# A nanobody against methionine–tRNA ligase

An aspartate sits on a loop of methionine–tRNA ligase from a candidate-phyla bacterium, and the starting nanobody wraps its CDR2 around it. All structures and binding effects here are computed, not measured.

Target sequence: MITIEDFQKLDIRIGTIKSAERLEDSKRLLKLTVDFGDETRTILAGISKTVEDPETLVGKQSPFLFNLEPKELAGVTSEGMMLCASSDDAPVMLSPVTEVKPGSQIS

Starting nanobody: DVQLVESGGGLVHPGGSLRLSCAASGRTDRVLIMGWFRQAPGKDREFVAAITRGGRVTYYADSVQGRFTISRDNDKNSVYLQMNSLKPEDTAVYYCAAERFFFFIDFAGELDYWGRGTQVTVSS

Computed backbone of the complex, before any changes:
Amino acid sequence: MITIEDFQKLDIRIGTIKSAERLEDSKRLLKLTVDFGDETRTILAGISKTVEDPETLVGKQSPFLFNLEPKELAGVTSEGMMLCASSDDAPVMLSPVTEVKPGSQIS
Amino acid sequence: DVQLVESGGGLVHPGGSLRLSCAASGRTDRVLIMGWFRQAPGKDREFVAAITRGGRVTYYADSVQGRFTISRDNDKNSVYLQMNSLKPEDTAVYYCAAERFFFFIDFAGELDYWGRGTQVTVSS
């Protein structure tokens, strides 16, 4: 069990994907440029094998953990984490039912 | 509360084959990825191969692509690594590993559960 104080440690925001590209050194990660309104971040997401054309992601919104410690993966610094539903074979993207402002807080 | 037990290691000549097995028991319902890492003496542990719970998605290190095949048998809660065209540089302790989440999925970090390892030796 966690407390509400534990949940309040998470900063989860909706970001709008501005670009997506495959990485030469990873067959699993996409390099996303994500708009959060006041800033844009690079975030790596493990959805490469489930996305036939990364350009189809441009303009889509998803929830991101915004206050995750940055991590270098495949030679790129990732400044957050895309939140996905886990299936048996892939992470599955989530989106708001109705479009929101980039950077909108999730609670 | 997930236990992983490897078997199938041994001594083989270059060009030979081995099949490693990893049997999982305990709270396996939440395990989303299983796979293999290896560690040679004096070297860092490195990723070898992984397979999703559904069995439809596999991952391989470049050094083993085309030579090794990972598979799973859900009825036995087991994952297998068929290693063909073995080379002396494949000599290592091979560890079975499992993870409950799709976090940081390049397999560079610590996974949740690890086996004790099984030795594979390819004599040159």

Numbering is sequential along each chain, with no antibody scheme. The aspartate is target Asp89, which hydrogen-bonds to binder Thr52 and the CDR2 backbone. Binder Tyr59 lies against target Arg28 and Lys49, while CDR3 stretches from target Ser26 and Leu29 across Met81 to Pro91. Each mutant changes only the binder, and is built from and compared with the best design so far.

## CDR2 and CDR3 at the target's loops

Changing Asp29 to Ser, Arg56 to Gly and Asp106 to Glu seems, by prediction, to leave affinity about intact. Position 29 has no steady contact either way. Gly56 keeps the backbone hydrogen bond to target Asp89 but loses the salt bridge and packing. The longer Glu106 still bonds to target Ser26 and also reaches the backbone of Lys27 and Arg28. Gain and loss may cancel, and the starting design stays.

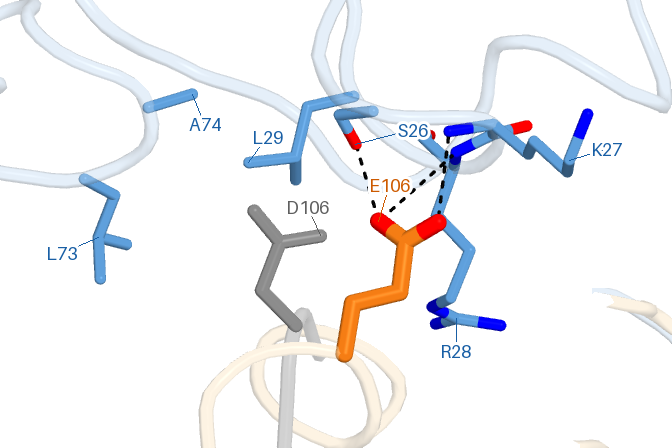
Asp106 to Glu near target Ser26, Lys27 and Arg28, with the old side chain gray, the new one orange and target residues blue. Only one of the repeated predictions is pictured each time, with dashes for its possible hydrogen bonds; the text goes by what most predictions agree on, which may be fewer bonds.

Upon changing Arg53 to Met and Ile105 to Tyr, the complex is predicted to form about as readily. Met53 gives up the salt bridge to target Asp88 but keeps the backbone hydrogen bond. Tyr105 packs against target Lys71 and Leu73 instead of Arg28 and Leu29. This looks like an even trade, and neither change is kept.

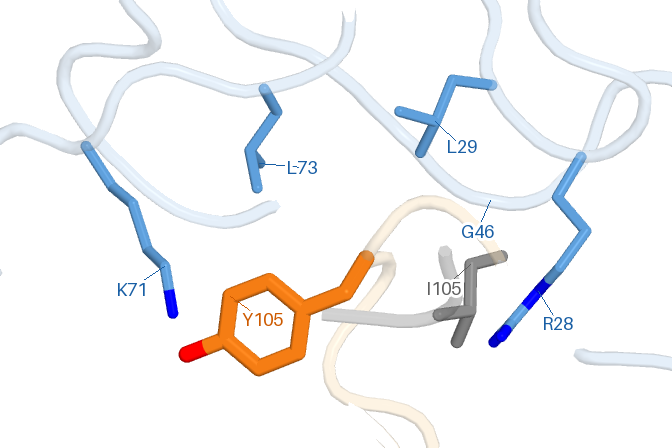
Ile105 to Tyr among target Arg28, Leu29, Lys71 and Leu73.

Note: Gly54 to Ile with Phe103 to Tyr is expected to weaken the complex. Gly54 had bonded through its backbone to target Asp88 and Asp89, and Phe103 had touched target Met81. The mutant has no reliable placement and is dropped. A branched side chain may crowd the CDR2 turn, but the two changes cannot be separated.

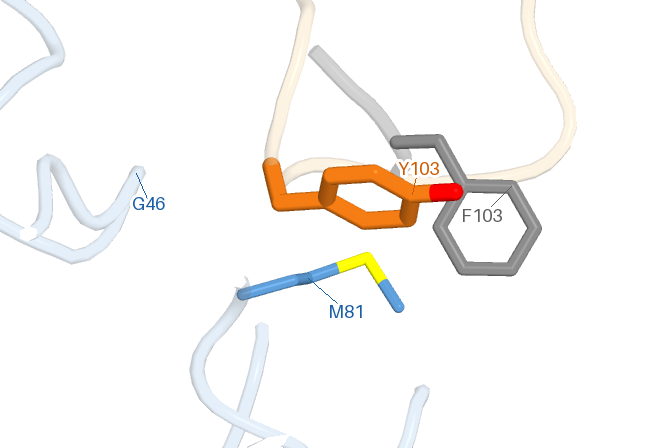
Phe103 to Tyr beside target Gly46 and Met81.

The variant with Thr52 to Lys and Tyr59 to Glu is predicted to bind less tightly than the best design so far. Its position on the target is uncertain, and it is set aside. Both new charges look complementary, Lys52 to target Asp89 and Glu59 to target Arg28 and Lys49, but a long lysine may not fit where threonine did.

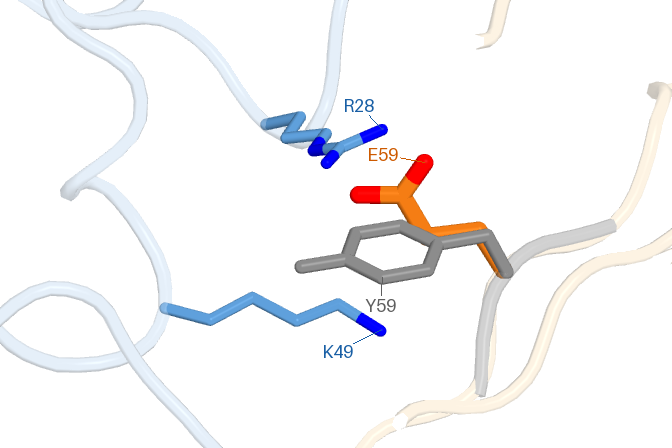
Tyr59 to Glu near target Arg28 and Lys49, with the variant laid onto the earlier design's pose.

Thr52 to Leu, on its own, seems to diminish predicted affinity. No dependable binding arrangement emerges. Leucine is larger and lacks a hydroxyl for target Asp89, which suggests that this position needs a small hydrogen-bond donor. Thr52 stays.

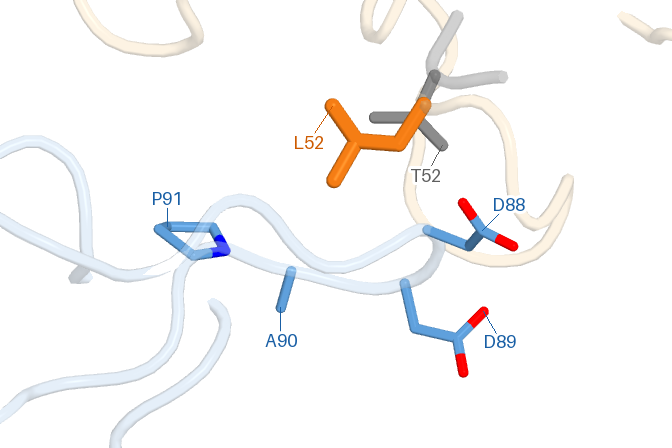
Thr52 to Leu beside target Asp88, Asp89, Ala90 and Pro91.

## The basic patch and the tip of CDR3

Upon changing Ile33 to Leu, Tyr59 to Asp and Asp106 to Glu, the complex is predicted to form far more readily. Leu33 packs against target Arg28, which isoleucine only grazed. Asp59 forms salt bridges with target Arg28 and Lys49, where tyrosine offered only packing. Glu106 again reaches the backbone of target Lys27 and Arg28. Acidic groups plausibly suit this positive patch, though Glu106 brought no net gain in its earlier combination. All three changes are carried forward.

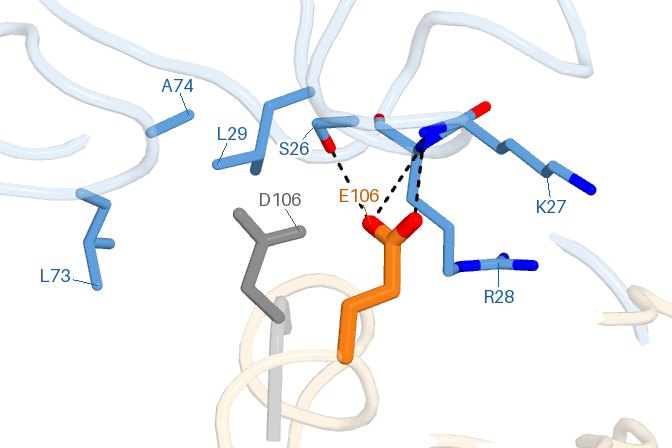
Asp106 to Glu alongside target Ser26, Lys27, Arg28 and Leu29.

Note: Val57 to Glu with Phe103 to Gln is expected to strengthen the complex. Val57 had packed against target Lys49, and Phe103 against target Leu29, Gly46 and Met81. Both replacements only brush the target, so the contacts do not explain the gain, although extra negative charge near the basic patch might help. Both are kept.

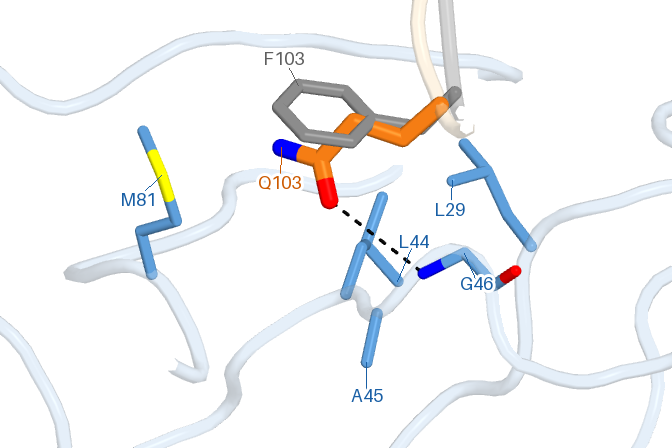
Phe103 to Gln near target Leu29, Gly46 and Met81.

The Phe102 to Trp variant is predicted to bind more tightly than the best design so far. Tryptophan keeps the packing against target Ser86, Asp89, Ala90 and Pro91 and adds a hydrogen bond to Ser86. Binder Phe101 and Gln103 also settle against target Met81. A larger ring with a donor nitrogen appears to suit this partly polar surface, and Trp102 is carried forward.

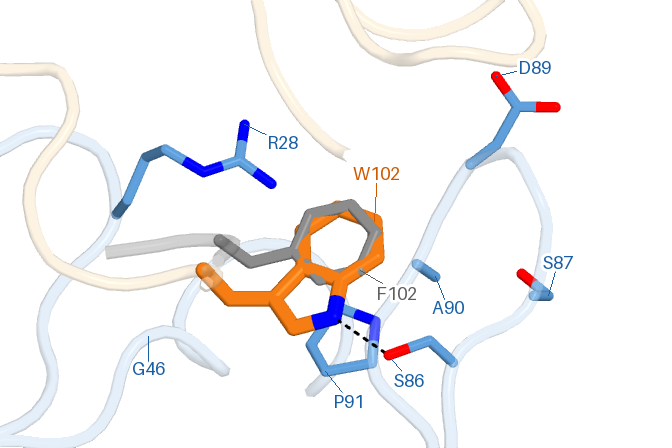
Phe102 to Trp against target Ser86, Asp89, Ala90 and Pro91.

## The acidic loop and the hydrophobic patch

Changing Thr52 to Lys, Gly54 to Lys and Phe104 to Trp seems to diminish predicted affinity sharply. Phe104 had lain against target Lys71, Leu73 and Met81, and the other two had held target Asp89. The mutant cannot be placed with confidence and is discarded. Any attraction between the lysines and the acidic loop is perhaps outweighed by their bulk.

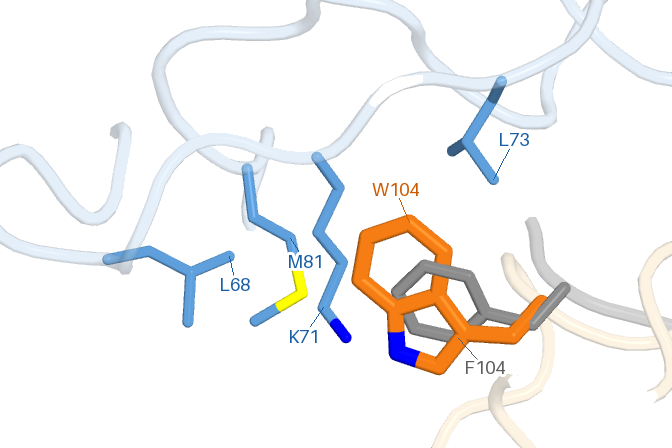
Phe104 to Trp near target Lys71, Leu73 and Met81.

Upon changing Thr52 to Ser, Glu106 to Trp and Phe107 to Thr, the complex is predicted to form far less readily. Ser52 preserves the contacts with target Asp89, so the damage more likely lies in CDR3. Trp106 loses the hydrogen bonds to target Ser26, Lys27 and Arg28, and Thr107 hardly reaches the Leu29, Leu73 and Ala74 patch that phenylalanine covered. None is kept.

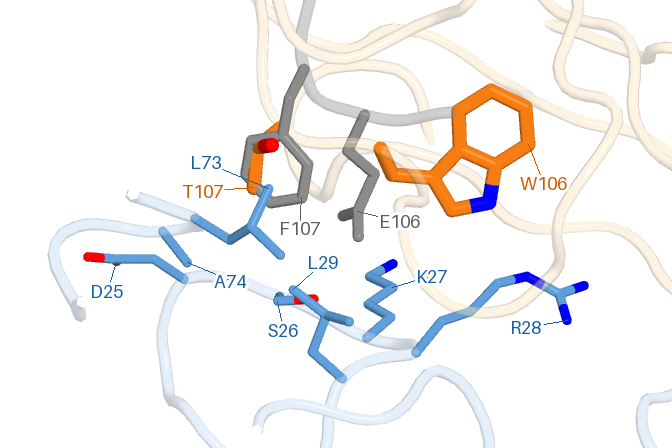
Phe107 to Thr and Glu106 to Trp near target Ser26, Arg28, Leu29 and Leu73.

Note: changing Phe101 to Trp, Phe104 to Tyr and Phe107 to Leu is expected to weaken the complex greatly. Trp101 and Tyr104 make no lasting contact where the phenylalanines met target Met81, and Leu107 leaves the hydrophobic patch. Binder Asp62 also loses a salt bridge to target Lys27. Even these conservative changes, taken together, appear to upset the fit, and they are dropped.

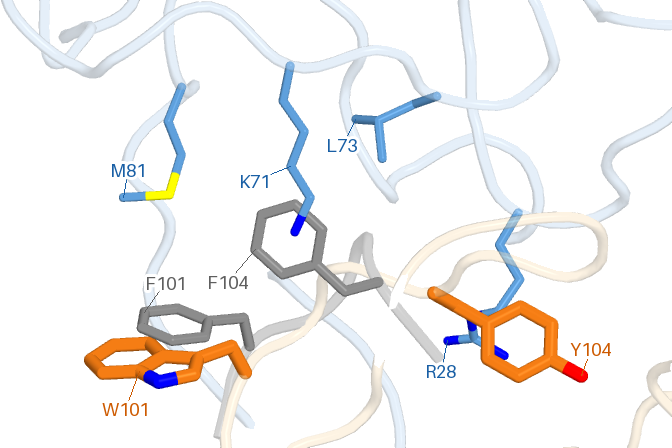
Phe104 to Tyr and Phe101 to Trp near target Lys71, Leu73 and Met81.

The variant with Thr52 to Glu and Phe101 to Met is predicted to bind far less tightly than the best design so far. It has no trustworthy placement and is not kept. Glutamate would put a negative charge where threonine bonded to target Asp89, and methionine removes a ring from target Met81. Either could contribute.

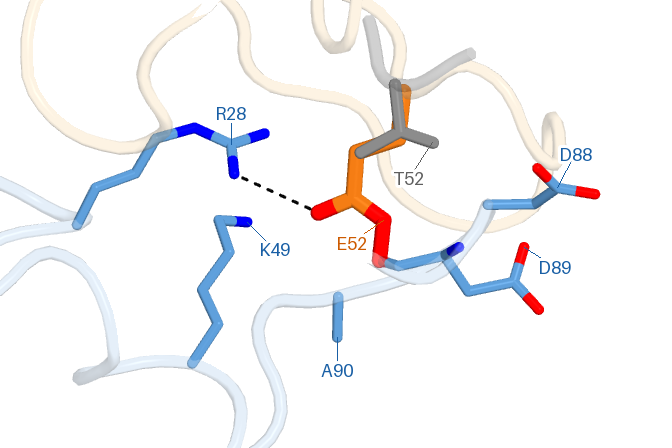
Thr52 to Glu near target Asp88, Asp89 and Ala90.

Changing Arg53 to Leu, Glu106 to Ile and Phe107 to Ser seems to lower predicted affinity steeply. Leu53 keeps the backbone bond to target Asp88 without the salt bridge, as Met53 did at no net cost. The likelier causes are Ile106, whose side chain cannot hydrogen-bond to target Ser26, and Ser107, too small to cover target Leu29 and Leu73. The mutant is set aside.

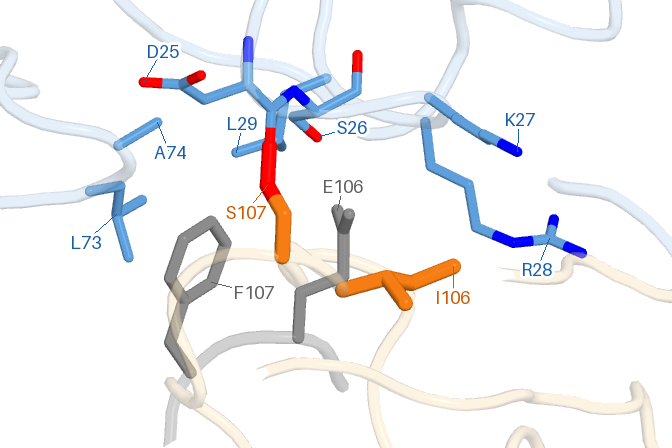
Glu106 to Ile and Phe107 to Ser near target Ser26, Lys27, Leu29 and Leu73.

Upon changing Leu33 to Ile, Thr52 to Leu and Gly54 to Glu, the complex is predicted to form much less readily. No clear binding mode remains, and the mutant is discarded. Leu52 was already unfavorable alone, Glu54 would bring acid to target Asp88 and Asp89, and Ile33 reverses a change that added packing against target Arg28.

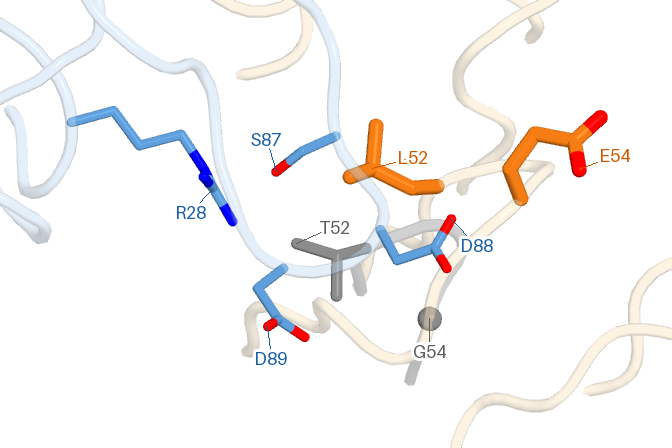
Thr52 to Leu and Gly54 to Glu beside target Asp88 and Asp89.

Note: Gly54 to Ser with Phe104 to Gly is expected to weaken the complex severely. Ser54 hydrogen-bonds to target Asp89, but the backbone bonds from binder positions 54 to 56 disappear, suggesting that even a small side chain disturbs the turn. Gly104 also forfeits the packing against target Lys71, Leu73 and Met81. Neither is kept.

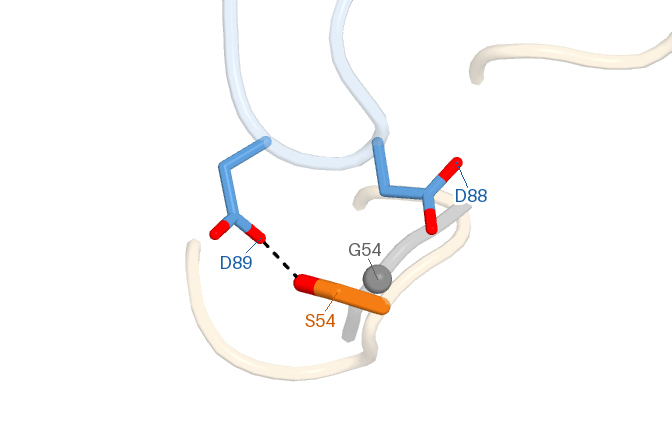
Gly54 to Ser beside target Asp88 and Asp89.

The variant with Gln103 to Phe and Phe107 to Ile is predicted to bind much less tightly than the best design so far. Phe103 touches target Leu29 instead of Met81, and Ile107 retains only target Leu73. Binder Phe104 loses target Lys71 and Leu73, hinting that the CDR3 residues position one another. Both changes are dropped.

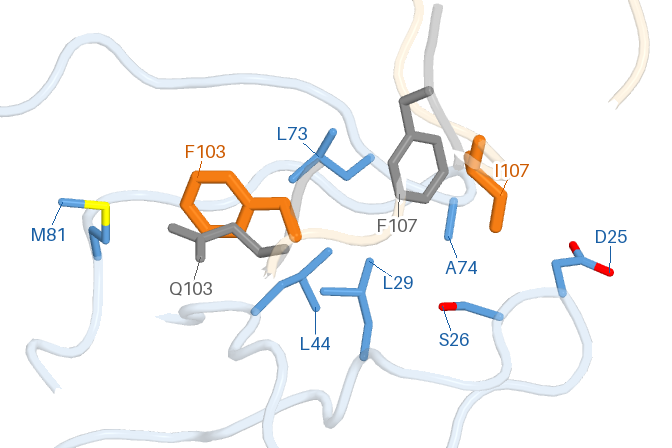
Phe107 to Ile and Gln103 to Phe near target Leu29, Leu73, Ala74 and Met81.

## Around target Arg28 and Asp89

Asp59 to Tyr, on its own, seems to diminish predicted affinity greatly. Tyrosine still packs against target Arg28 and Lys49, but the salt bridges vanish, as does the contact between binder Leu33 and Arg28. This isolated reversal suggests that the charge at position 59 is a major contributor. Asp59 stays.

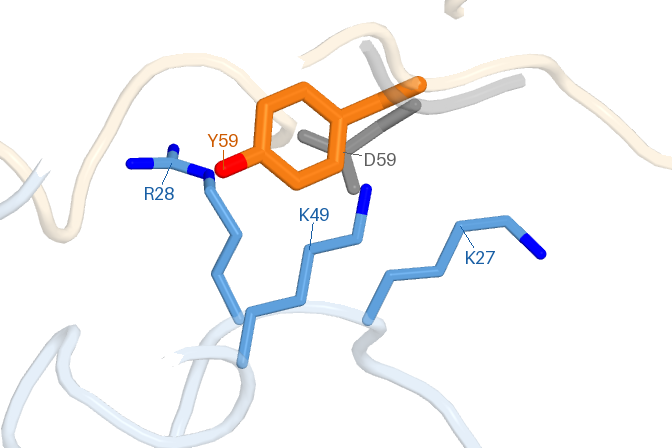
Asp59 to Tyr among target Lys27, Arg28 and Lys49.

Upon changing Gly54 to Pro and Arg56 to Glu, the complex is predicted to form far less readily. Proline has no backbone NH to donate and merely rests against target Asp88 and Asp89. Glu56 scarcely meets Asp89, plausibly through repulsion, and binder Thr52 and Arg53 lose their hydrogen bonds to this loop. The pair is not kept.

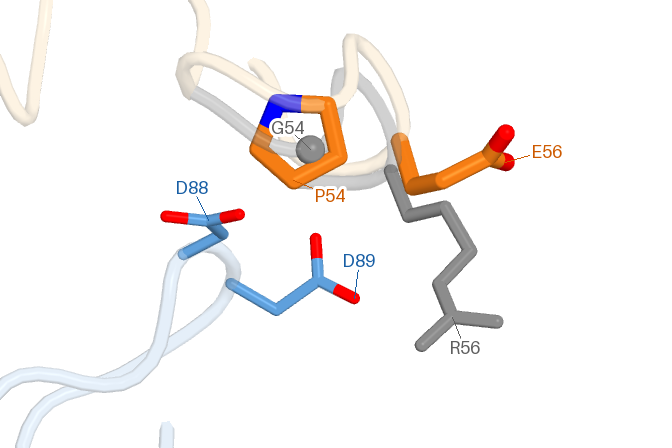
Gly54 to Pro and Arg56 to Glu beside target Asp88 and Asp89.

Note: changing Asp59 to Tyr, Trp102 to Phe and Gln103 to Asn is expected to weaken the complex greatly. Position 59 again loses its salt bridges, Phe102 lacks the bond to target Ser86, and Asn103 trades target Met81 for hydrogen bonds to Arg28 and Gly46. Binder Glu99 gains a salt bridge to target Arg28, apparently without compensating. Tyr59 alone could explain the loss, and the mutant is dropped.

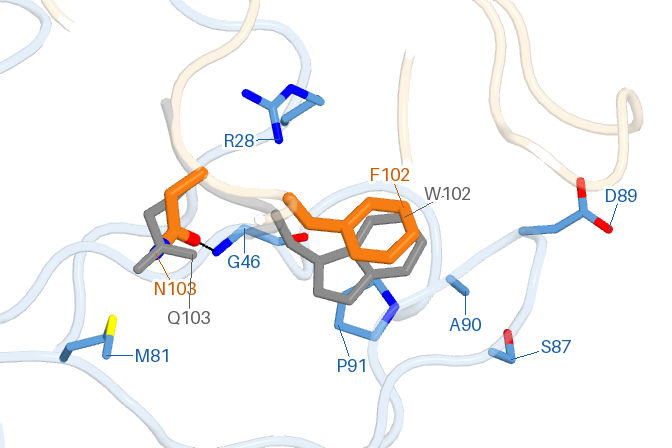
Trp102 to Phe and Gln103 to Asn near target Arg28, Gly46, Met81 and Pro91.

## The whole interface

The best design overall carries Ile33 to Leu, Val57 to Glu, Tyr59 to Asp, Phe102 to Trp, Phe103 to Gln and Asp106 to Glu. It is predicted to bind far more tightly than the start, with a confidently modelled interface.

Final nanobody: DVQLVESGGGLVHPGGSLRLSCAASGRTDRVLLMGWFRQAPGKDREFVAAITRGGRETDYADSVQGRFTISRDNDKNSVYLQMNSLKPEDTAVYYCAAERFWQFIEFAGELDYWGRGTQVTVSS

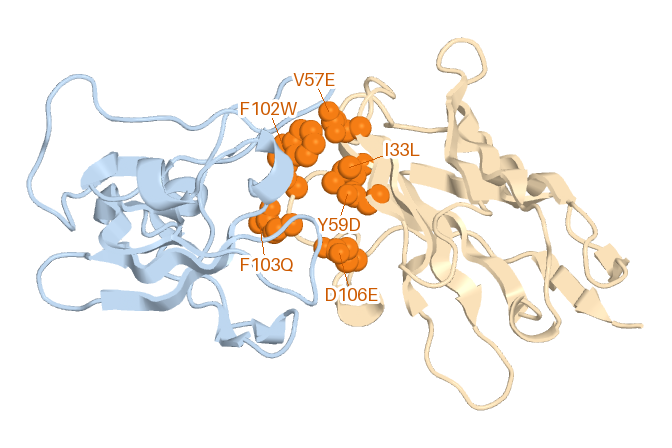
The final complex, with the target pale blue, the binder pale orange and side chains that differ from the start as orange spheres.

At target Asp88 and Asp89, the predictions favor a compact CDR2 turn that bonds through its backbone, with a small hydroxyl side chain at binder position 52 and glycine at 54. At target Lys27, Arg28 and Lys49 they favor acids, most clearly binder Asp59, accompanied by Asp62 and by Glu106 reaching target Ser26 and the adjoining backbone.

In CDR3 they favor Trp102, which both packs and hydrogen-bonds at target Ser86, and phenylalanines at 101, 104 and 107 over target Leu29, Leu73 and Met81. The support for those phenylalanines, and for Gly54 and Glu106, comes only from combined changes.

The predictions argue against bulky or charged side chains at binder positions 52 and 54, even complementary ones, against losing the acid at 59 or 106, and against shrinking the ring at 107.